Designing a minibinder for a Chloroflexota deazaflavin-dependent oxidoreductase

The binder covers a surface made of a leucine-rich helix, neighbouring strands and several loops on its target, a nitroreductase family deazaflavin-dependent oxidoreductase from a Chloroflexota bacterium. Nothing here was measured in a lab: structures and outcomes alike are computed predictions.

Target sequence: MGVPLGPNALLTVRGRNSGLMRTNPVAVLARGGRRWVIGTFGEVNWVRNLRAAGEAVLTTGRRRESMHAVELTQAEAADFFANVVLPYVGNSAIKRWLLGLLGASDILRDPAGAATSRPVFELL

The starting minibinder has 64 residues, forming three helices and an acidic tail: LLKLSPSEKEAFFNFILNEEDPKLFEAFFKLAKALASNEGSEEEEKAFKKFFSQHYPFKDDDDD

The two are predicted to dock like this:
């Protein structure tokens, strides 16, 4: 049984070459009934698989949801980082420091720059 | 900072965005600070990964 110890998010996507279902942890943001997944560290395999398949199963705690995935343009991703991610982090110095440890503080300081290397998909 | 896999880093980011349990958040922050202060010591890295995997279990299947 998958008992959440925190807000786990797993994305299951069909492999683009193998056809095998691949499950990976992902960063998920939810706001206003909309949800996004962030390819925080660029063009890794799950991002490439999601782009090719256009669909995925999102598992959050006990919920499993089959969803379509639409990749944001760079302009849309920049807007997403500036206007959706920033409020989620808020003014928490601790969260900002932790983002720095990940090497991801550019998301807050330079959203347009971050958008060039960090893909974002909306899940519908 | 960290010698984390892409999957571990994604889970870390999701934790930063979404964790609401203040005790778990503080425990995680304390370990992250210890790791940063020791500049990536193998012992601190193992402790961090062990703590994180116990609270955010995941299967790393980033392949194809």
């Amino acid at each position: 049984m998958g008992v959440p110890l925190g807000p786990n998010a797993l994305l299951t996507v069909r492999g683009r070459n193998s056809g095998l279902m691949r499950t990976n942890p992902v960063a998920v943001l939810a706001r206003g009934g909309r949800r996004w997944v962030i390819g925080t560290f660029g063009e890794v395999n799950w991002v490439r698989n999601l782009r090719a398949a256009g669909e995925a199963v999102l598992t959050t705690g006990r919920r499993r949801e089959s969803m379509h995935a639409v990749e944001l343009t760079q302009a849309e991703a920049a807007d997403f980082f500036a206007n959706v991610v920033l409020p989620y982090v808020g003014n928490s110095a601790i969260k900002r420091w932790l983002l720095g440890l990940l090497g991801a503080s550019d998301i807050l300081r330079d959203p347009a720059g971050a958008a060039t290397s960090r893909p974002v998909f909306e899940l519908l | 900072l960290l010698k984390l896999s892409p999957s571990e880093k994604e889970a870390f980011f999701n934790f930063i965005l979404n964790e609401e349990d203040p005790k778990l958040f503080e425990a995680f922050f304390k370990l992250a600070k210890a790791l940063a202060s020791n500049e990536g010591s193998e012992e601190e890295e193992k402790a961090f990964k062990k703590f994180f995997s116990q609270h955010y279990p995941f299967k790393d299947d980033d392949d194809d």

Each candidate makes one or more replacements in the baseline, the best design so far, and is compared with it.

1. In the model, does P6Q + N14K + D62N + D63K tighten or loosen the complex? It tightens it, and this becomes the baseline. In the binder's first helix, Lys14 gives up asparagine's hydrogen bond to the backbone of target Val28, but keeps the one to Pro7 and lies along target residues 7–9 and 25–27. Binder Gln6 still touches target Val44, and Asn62 keeps the old tail contacts. Binder Lys63 brings a like charge near target Arg22, while Glu10 trades its hydrogen bond to the Thr40 side chain for one to target Trp46. Lysine's wider reach at position 14 may help, but no replacement is tested alone.

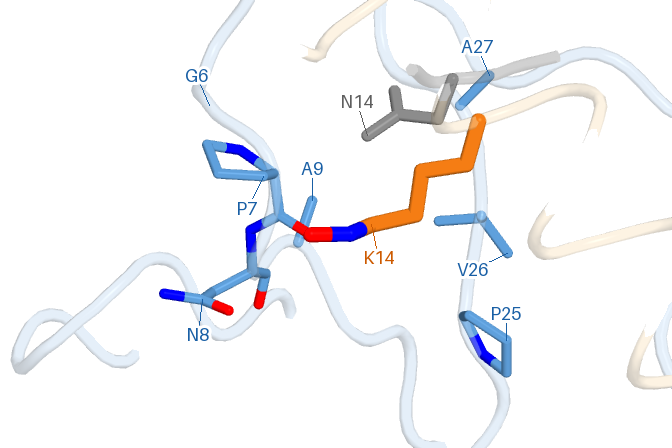
N14K beside target Pro7, Asn8, Ala9 and Pro25 to Ala27, with the old side chain gray, the new one orange and the target's residues blue. Throughout, dashed lines are the polar contacts of just the one model drawn; the discussion ignores those that don't recur across predictions.

2. Would F12M + I16V + A47E + N62D be expected to bind any differently from the baseline? Yes, far more weakly. In the first helix, binder Met12 loses phenylalanine's contact with target Leu98, and Val16 loses isoleucine's with target Leu102. Binder Glu47 has no steady target contact, and Asp62 makes the same contacts as asparagine. Thinner packing against the target's leucines is a plausible cause, though the four changes cannot be separated.

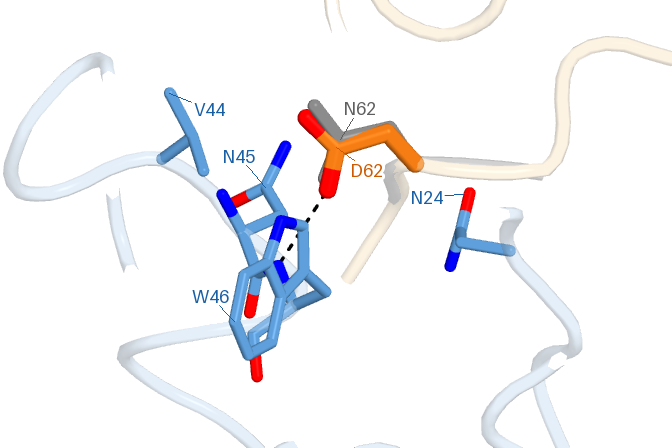
N62D with target Asn24, Val44, Asn45 and Trp46.

3. Is E10Q good or bad news for predicted binding? Bad news: it falls. Binder Glu10 packs against target Phe41 and Trp46 and hydrogen-bonds to the latter, whereas glutamine keeps only the packing on Trp46. The two side chains are nearly the same size, suggesting that the charged carboxylate, a stronger hydrogen-bond acceptor, is what suits this site.

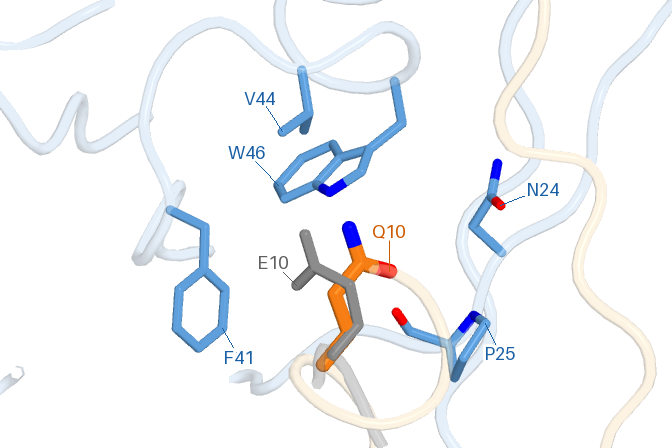
E10Q with target Pro25, Phe41 and Trp46.

4. How does S7A + A36M + D61G + D64E change predicted affinity? It lowers it sharply. Binder Ala7 grazes target Pro25 as serine does, and Met36 adds target Leu101 to its contact with Trp97. In the tail, Gly61 loses the salt bridge to target Arg22 and hydrogen bonds to Thr23 and Asn24. The longer Glu64 also loses a salt bridge to Arg22, and no longer hydrogen-bonds to the backbone of target Arg16, Asn17 and Ser18. These tail losses probably outweigh the added packing.

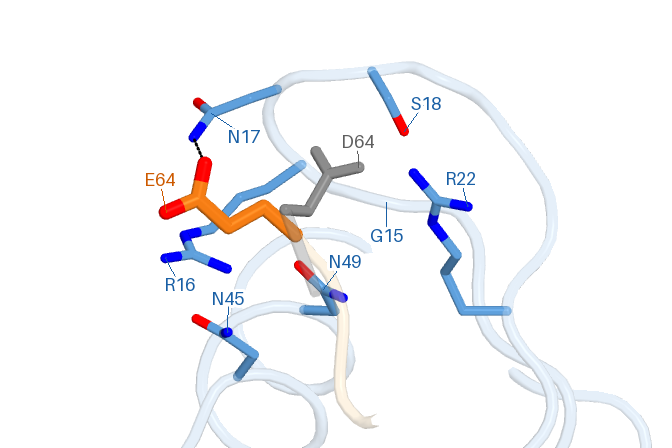
D64E with target Gly15 to Ser18 and Arg22.

5. Does L1V + A32Q help or compromise binding in the model? It compromises it badly, leaving no reliable bound pose. In the baseline, binder Leu1 only brushes target Leu101, and Ala32, in the second helix, lightly touches target Trp97, Leu98 and Leu101. Such faint contacts do not explain the result, although a larger, polar glutamine may fit poorly against that oily patch.

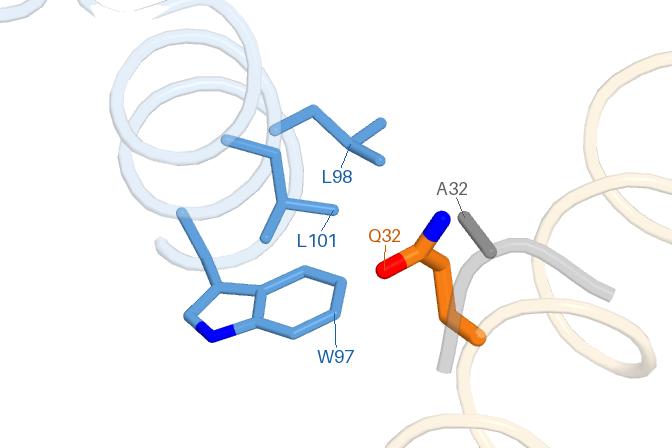
A32Q laid onto the baseline's pose, with target Trp97, Leu98 and Leu101.

6. Is E10L + N18H + F29M + A32Q a predicted gain or loss? A large loss, with no convincing complex. Binder Leu10 cannot make glutamate's hydrogen bond to target Trp46. His18 replaces an asparagine bonded to the backbone of target Val28, and Met29 removes a ring resting on target Ile94 and Trp97. Gln32 appears in a second heavy loss, which makes it suspect without isolating it.

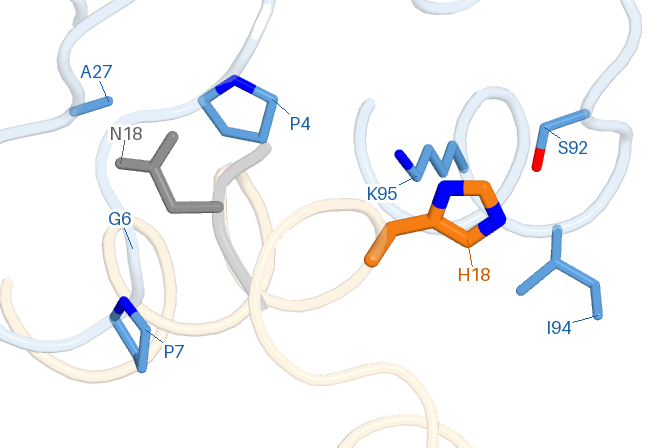
N18H laid onto the baseline's pose, with target Gly6, Pro7 and Ala27.

7. Does F25P tighten or loosen the modelled complex? It loosens it greatly, and the model cannot place the binder with confidence. Binder Phe25, in the second helix, covers target Ile94, Lys95 and Leu98. Proline removes that broad nonpolar face and lacks the backbone NH used in helical hydrogen bonding, so lost packing, a disturbed helix or both could be responsible.

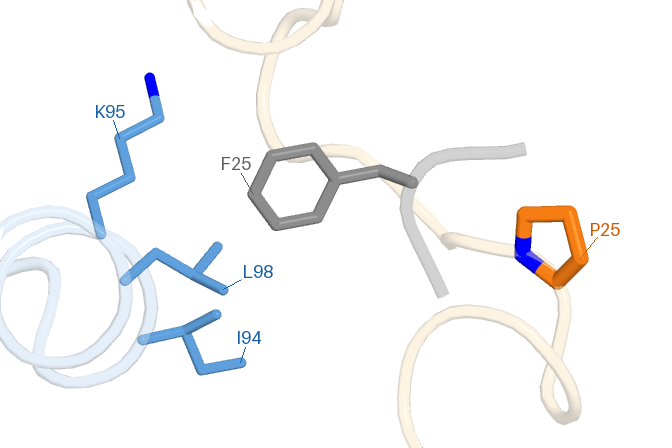
F25P laid onto the baseline's pose, with target Ile94, Lys95 and Leu98.

8. Would F13N + D64N change the predicted strength of binding? Yes, it becomes much weaker, with no dependable pose. Binder Phe13 sits in a largely hydrophobic pocket formed by target Ala27, Ile38, Thr40, Phe41, Leu99, Leu102 and Ile107, which a small polar asparagine would fill poorly. Binder Asn64 gives up the side-chain charge that pairs with target Arg22. Either change could account for the loss.

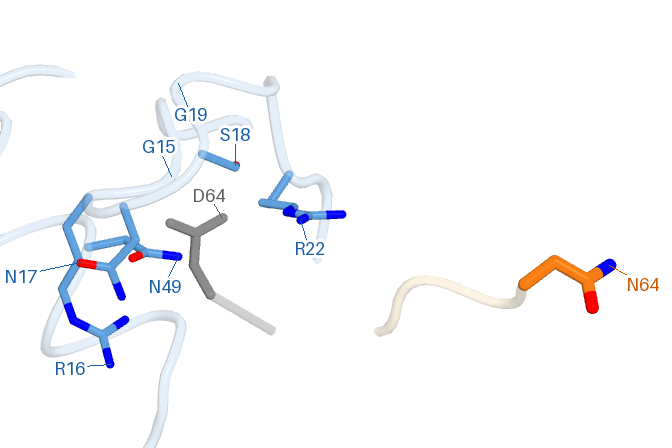
D64N laid onto the baseline's pose, with target Gly15 to Ser18 and Arg22.

9. What sort of news is I16Y for modelled binding? Very bad news: no trustworthy pose emerges. Binder Ile16 fits against Lys95, Leu98, Leu99 and Leu102 on the target's helix. Tyrosine's long, rigid side chain probably needs more room than this spot offers.

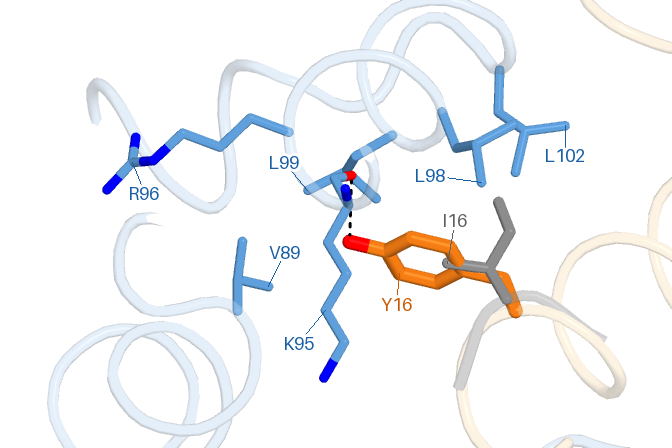
I16Y with target Lys95, Leu98, Leu99 and Leu102.

10. What does F13Y do to computed affinity? It lowers it steeply, and the binder's position becomes uncertain. The only addition is a hydroxyl on the binder ring that occupies the pocket lined by target Ile38, Leu99, Leu102 and Ile107. That pocket seemingly lacks either the space or a hydrogen-bond partner for it, a distaste for polar groups that would also fit the Asn13 result.

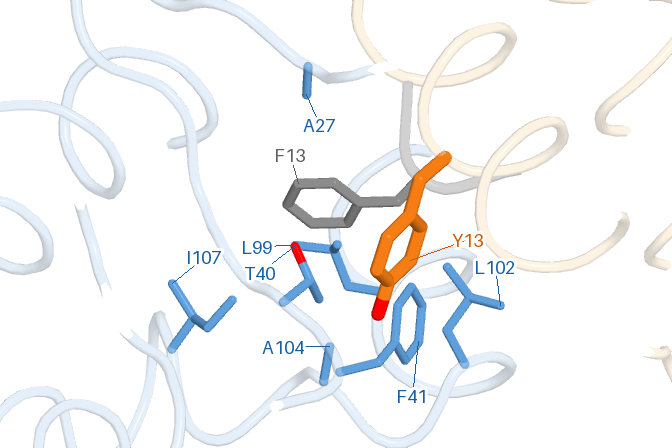
F13Y laid onto the baseline's pose, with target Ala27, Thr40, Phe41, Leu99, Leu102 and Ile107.

11. Does F12R + L17M strengthen or weaken predicted binding? It weakens it severely, leaving no credible pose. Binder Phe12 lies on target Leu98, Leu101 and Leu102, which offer arginine no opposite charge. Binder Leu17 packs against target Ala27, Leu29 and Tyr88, and methionine keeps its nonpolar character. Arg12 is therefore the likelier culprit, though neither is tested alone.

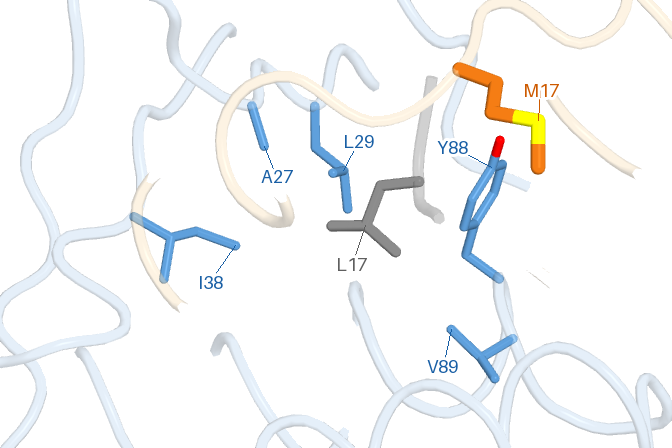
L17M laid onto the baseline's pose, with target Ala27, Leu29 and Tyr88.

12. Does E19Y + F29P + K63L + D64L come out as a gain or a loss in the model? A heavy loss, without a settled pose. Binder Glu19 scarcely meets target Pro7, so it has little contact to lose. Pro29 puts a helix breaker where phenylalanine packs on target Ile94 and Trp97. In the tail, Leu63 removes a like charge beside target Arg22, but Leu64 cannot supply aspartate's salt bridge or side-chain hydrogen bonds. Positions 29 and 64 both offer plausible explanations.

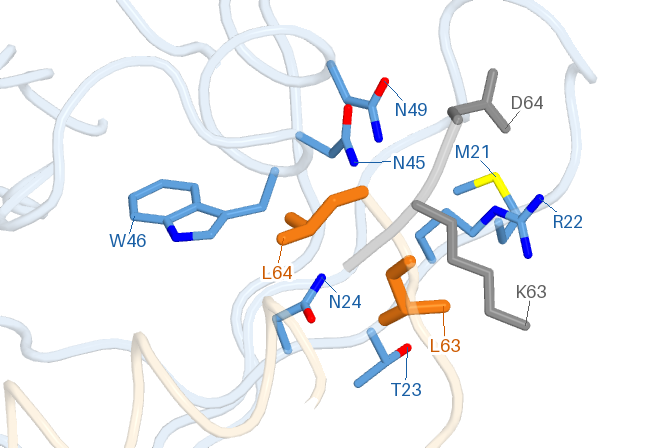
D64L + K63L laid onto the baseline's pose, with target Arg22, Asn24, Asn45 and Asn49.

13. In the model, does N18L make the complex tighter or looser? Tighter, and it becomes the baseline. At the end of the first helix, binder Leu18 gives up asparagine's hydrogen bond to the backbone of target Val28 and instead packs against target Gly6, Ala27 and Tyr88. Binder Phe58 also picks up target Pro25, while Leu17 loses its Ala27 contact and its hydrogen bond to Tyr88. Nonpolar packing here appears to be worth more than the lost bonds.

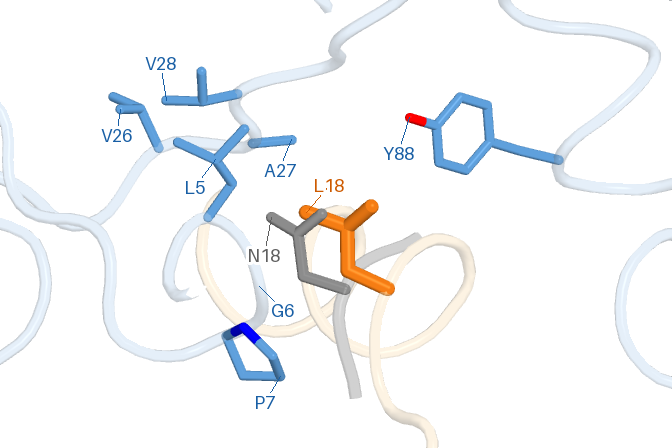
N18L with target Gly6, Ala27, Val28 and Tyr88.

14. Would I16W be predicted to bind differently from the baseline? Yes, far more weakly. Binder Trp16 reaches target Val89 and hydrogen-bonds with Lys95, but loses Leu102. Nearby, binder Leu17 gains target Tyr88 and Lys95 but loses Leu29, and binder Phe25 loses target Ile94. As with tyrosine, a bulky ring probably disturbs the surrounding fit, and the new contacts do not make up for it.

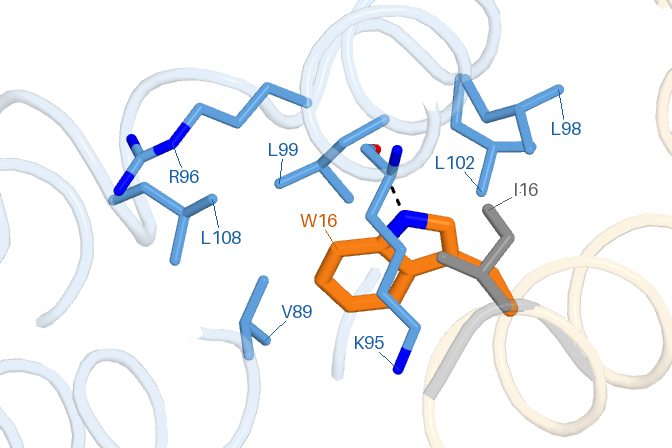
I16W with target Val89, Lys95, Leu98, Leu99 and Leu102.

15. Is F15I welcome or unwelcome news for predicted binding? Welcome: it rises, and the replacement is carried forward. Binder Phe15, in the first helix, has no steady target contact, and isoleucine only grazes target Pro7. Binder Ser7 and Leu17 gain packing on target Pro25 and Tyr88 respectively, while Ile16 loses target Leu102. The direct contact explains little, so the benefit may lie in how the helix settles.

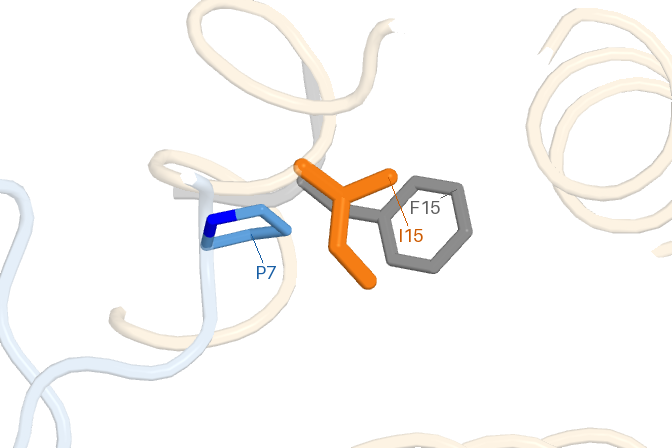
F15I with target Pro7.

16. How does I16T + F52L change modelled affinity? It raises it, and both replacements are kept. Binder Thr16 touches target Lys95, Leu98 and Leu99 just as isoleucine does, and position 52, in the third helix, has no steady target contact before or after. Binder Phe29 loses its contact with target Leu98. The contacts do not explain the gain, and neither replacement can claim it alone, but a small, partly polar residue is evidently tolerated at position 16.

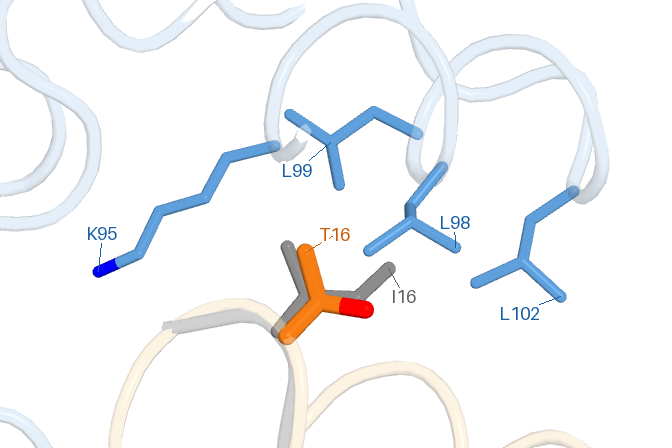
I16T with target Lys95, Leu98, Leu99 and Leu102.

This last candidate is the best overall, with a confidently modelled interface and far better predicted binding than the start. It carries P6Q + N14K + F15I + I16T + N18L + F52L + D62N + D63K.

Final sequence: LLKLSQSEKEAFFKITLLEEDPKLFEAFFKLAKALASNEGSEEEEKAFKKFLSQHYPFKDDNKD

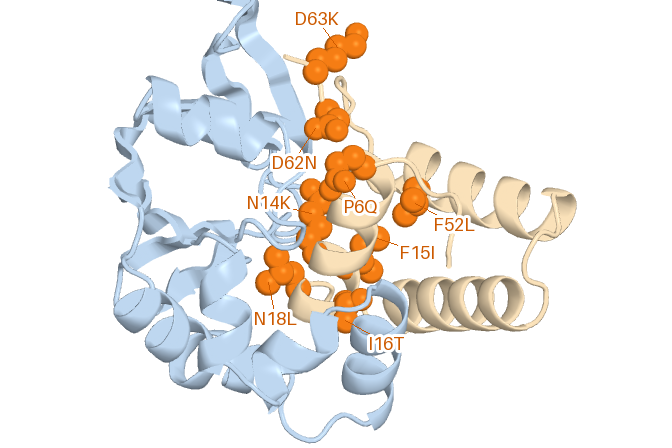
The whole final complex, with the target pale blue, the binder pale orange and side chains that differ from the start shown as orange spheres.

For this target, the predictions favor a hydrophobic face built around binder Phe13, whose pocket rejects even an added hydroxyl. Binder Phe12, Phe25 and Phe29 cover the target helix from Ile94 to Leu102, and Leu17 and Leu18 pack near target Tyr88. Binder position 16 suits a compact side chain such as isoleucine or threonine, and isoleucine is preferred to phenylalanine at 15.

Among polar residues, the predictions favor binder Glu10 against target Trp46. They also appear to favor the short, charged Asp64 at target Arg22 and the Arg16–Ser18 loop, and the long Lys14 across target Pro7 and Pro25–Ala27, although those positions change only alongside others. They argue against large aromatics at binder position 16, polar groups at 13 and proline in the second helix. With less certainty, they also argue against arginine at 12, glutamine at 32 and stripping the tail of its aspartates at 61 and 64.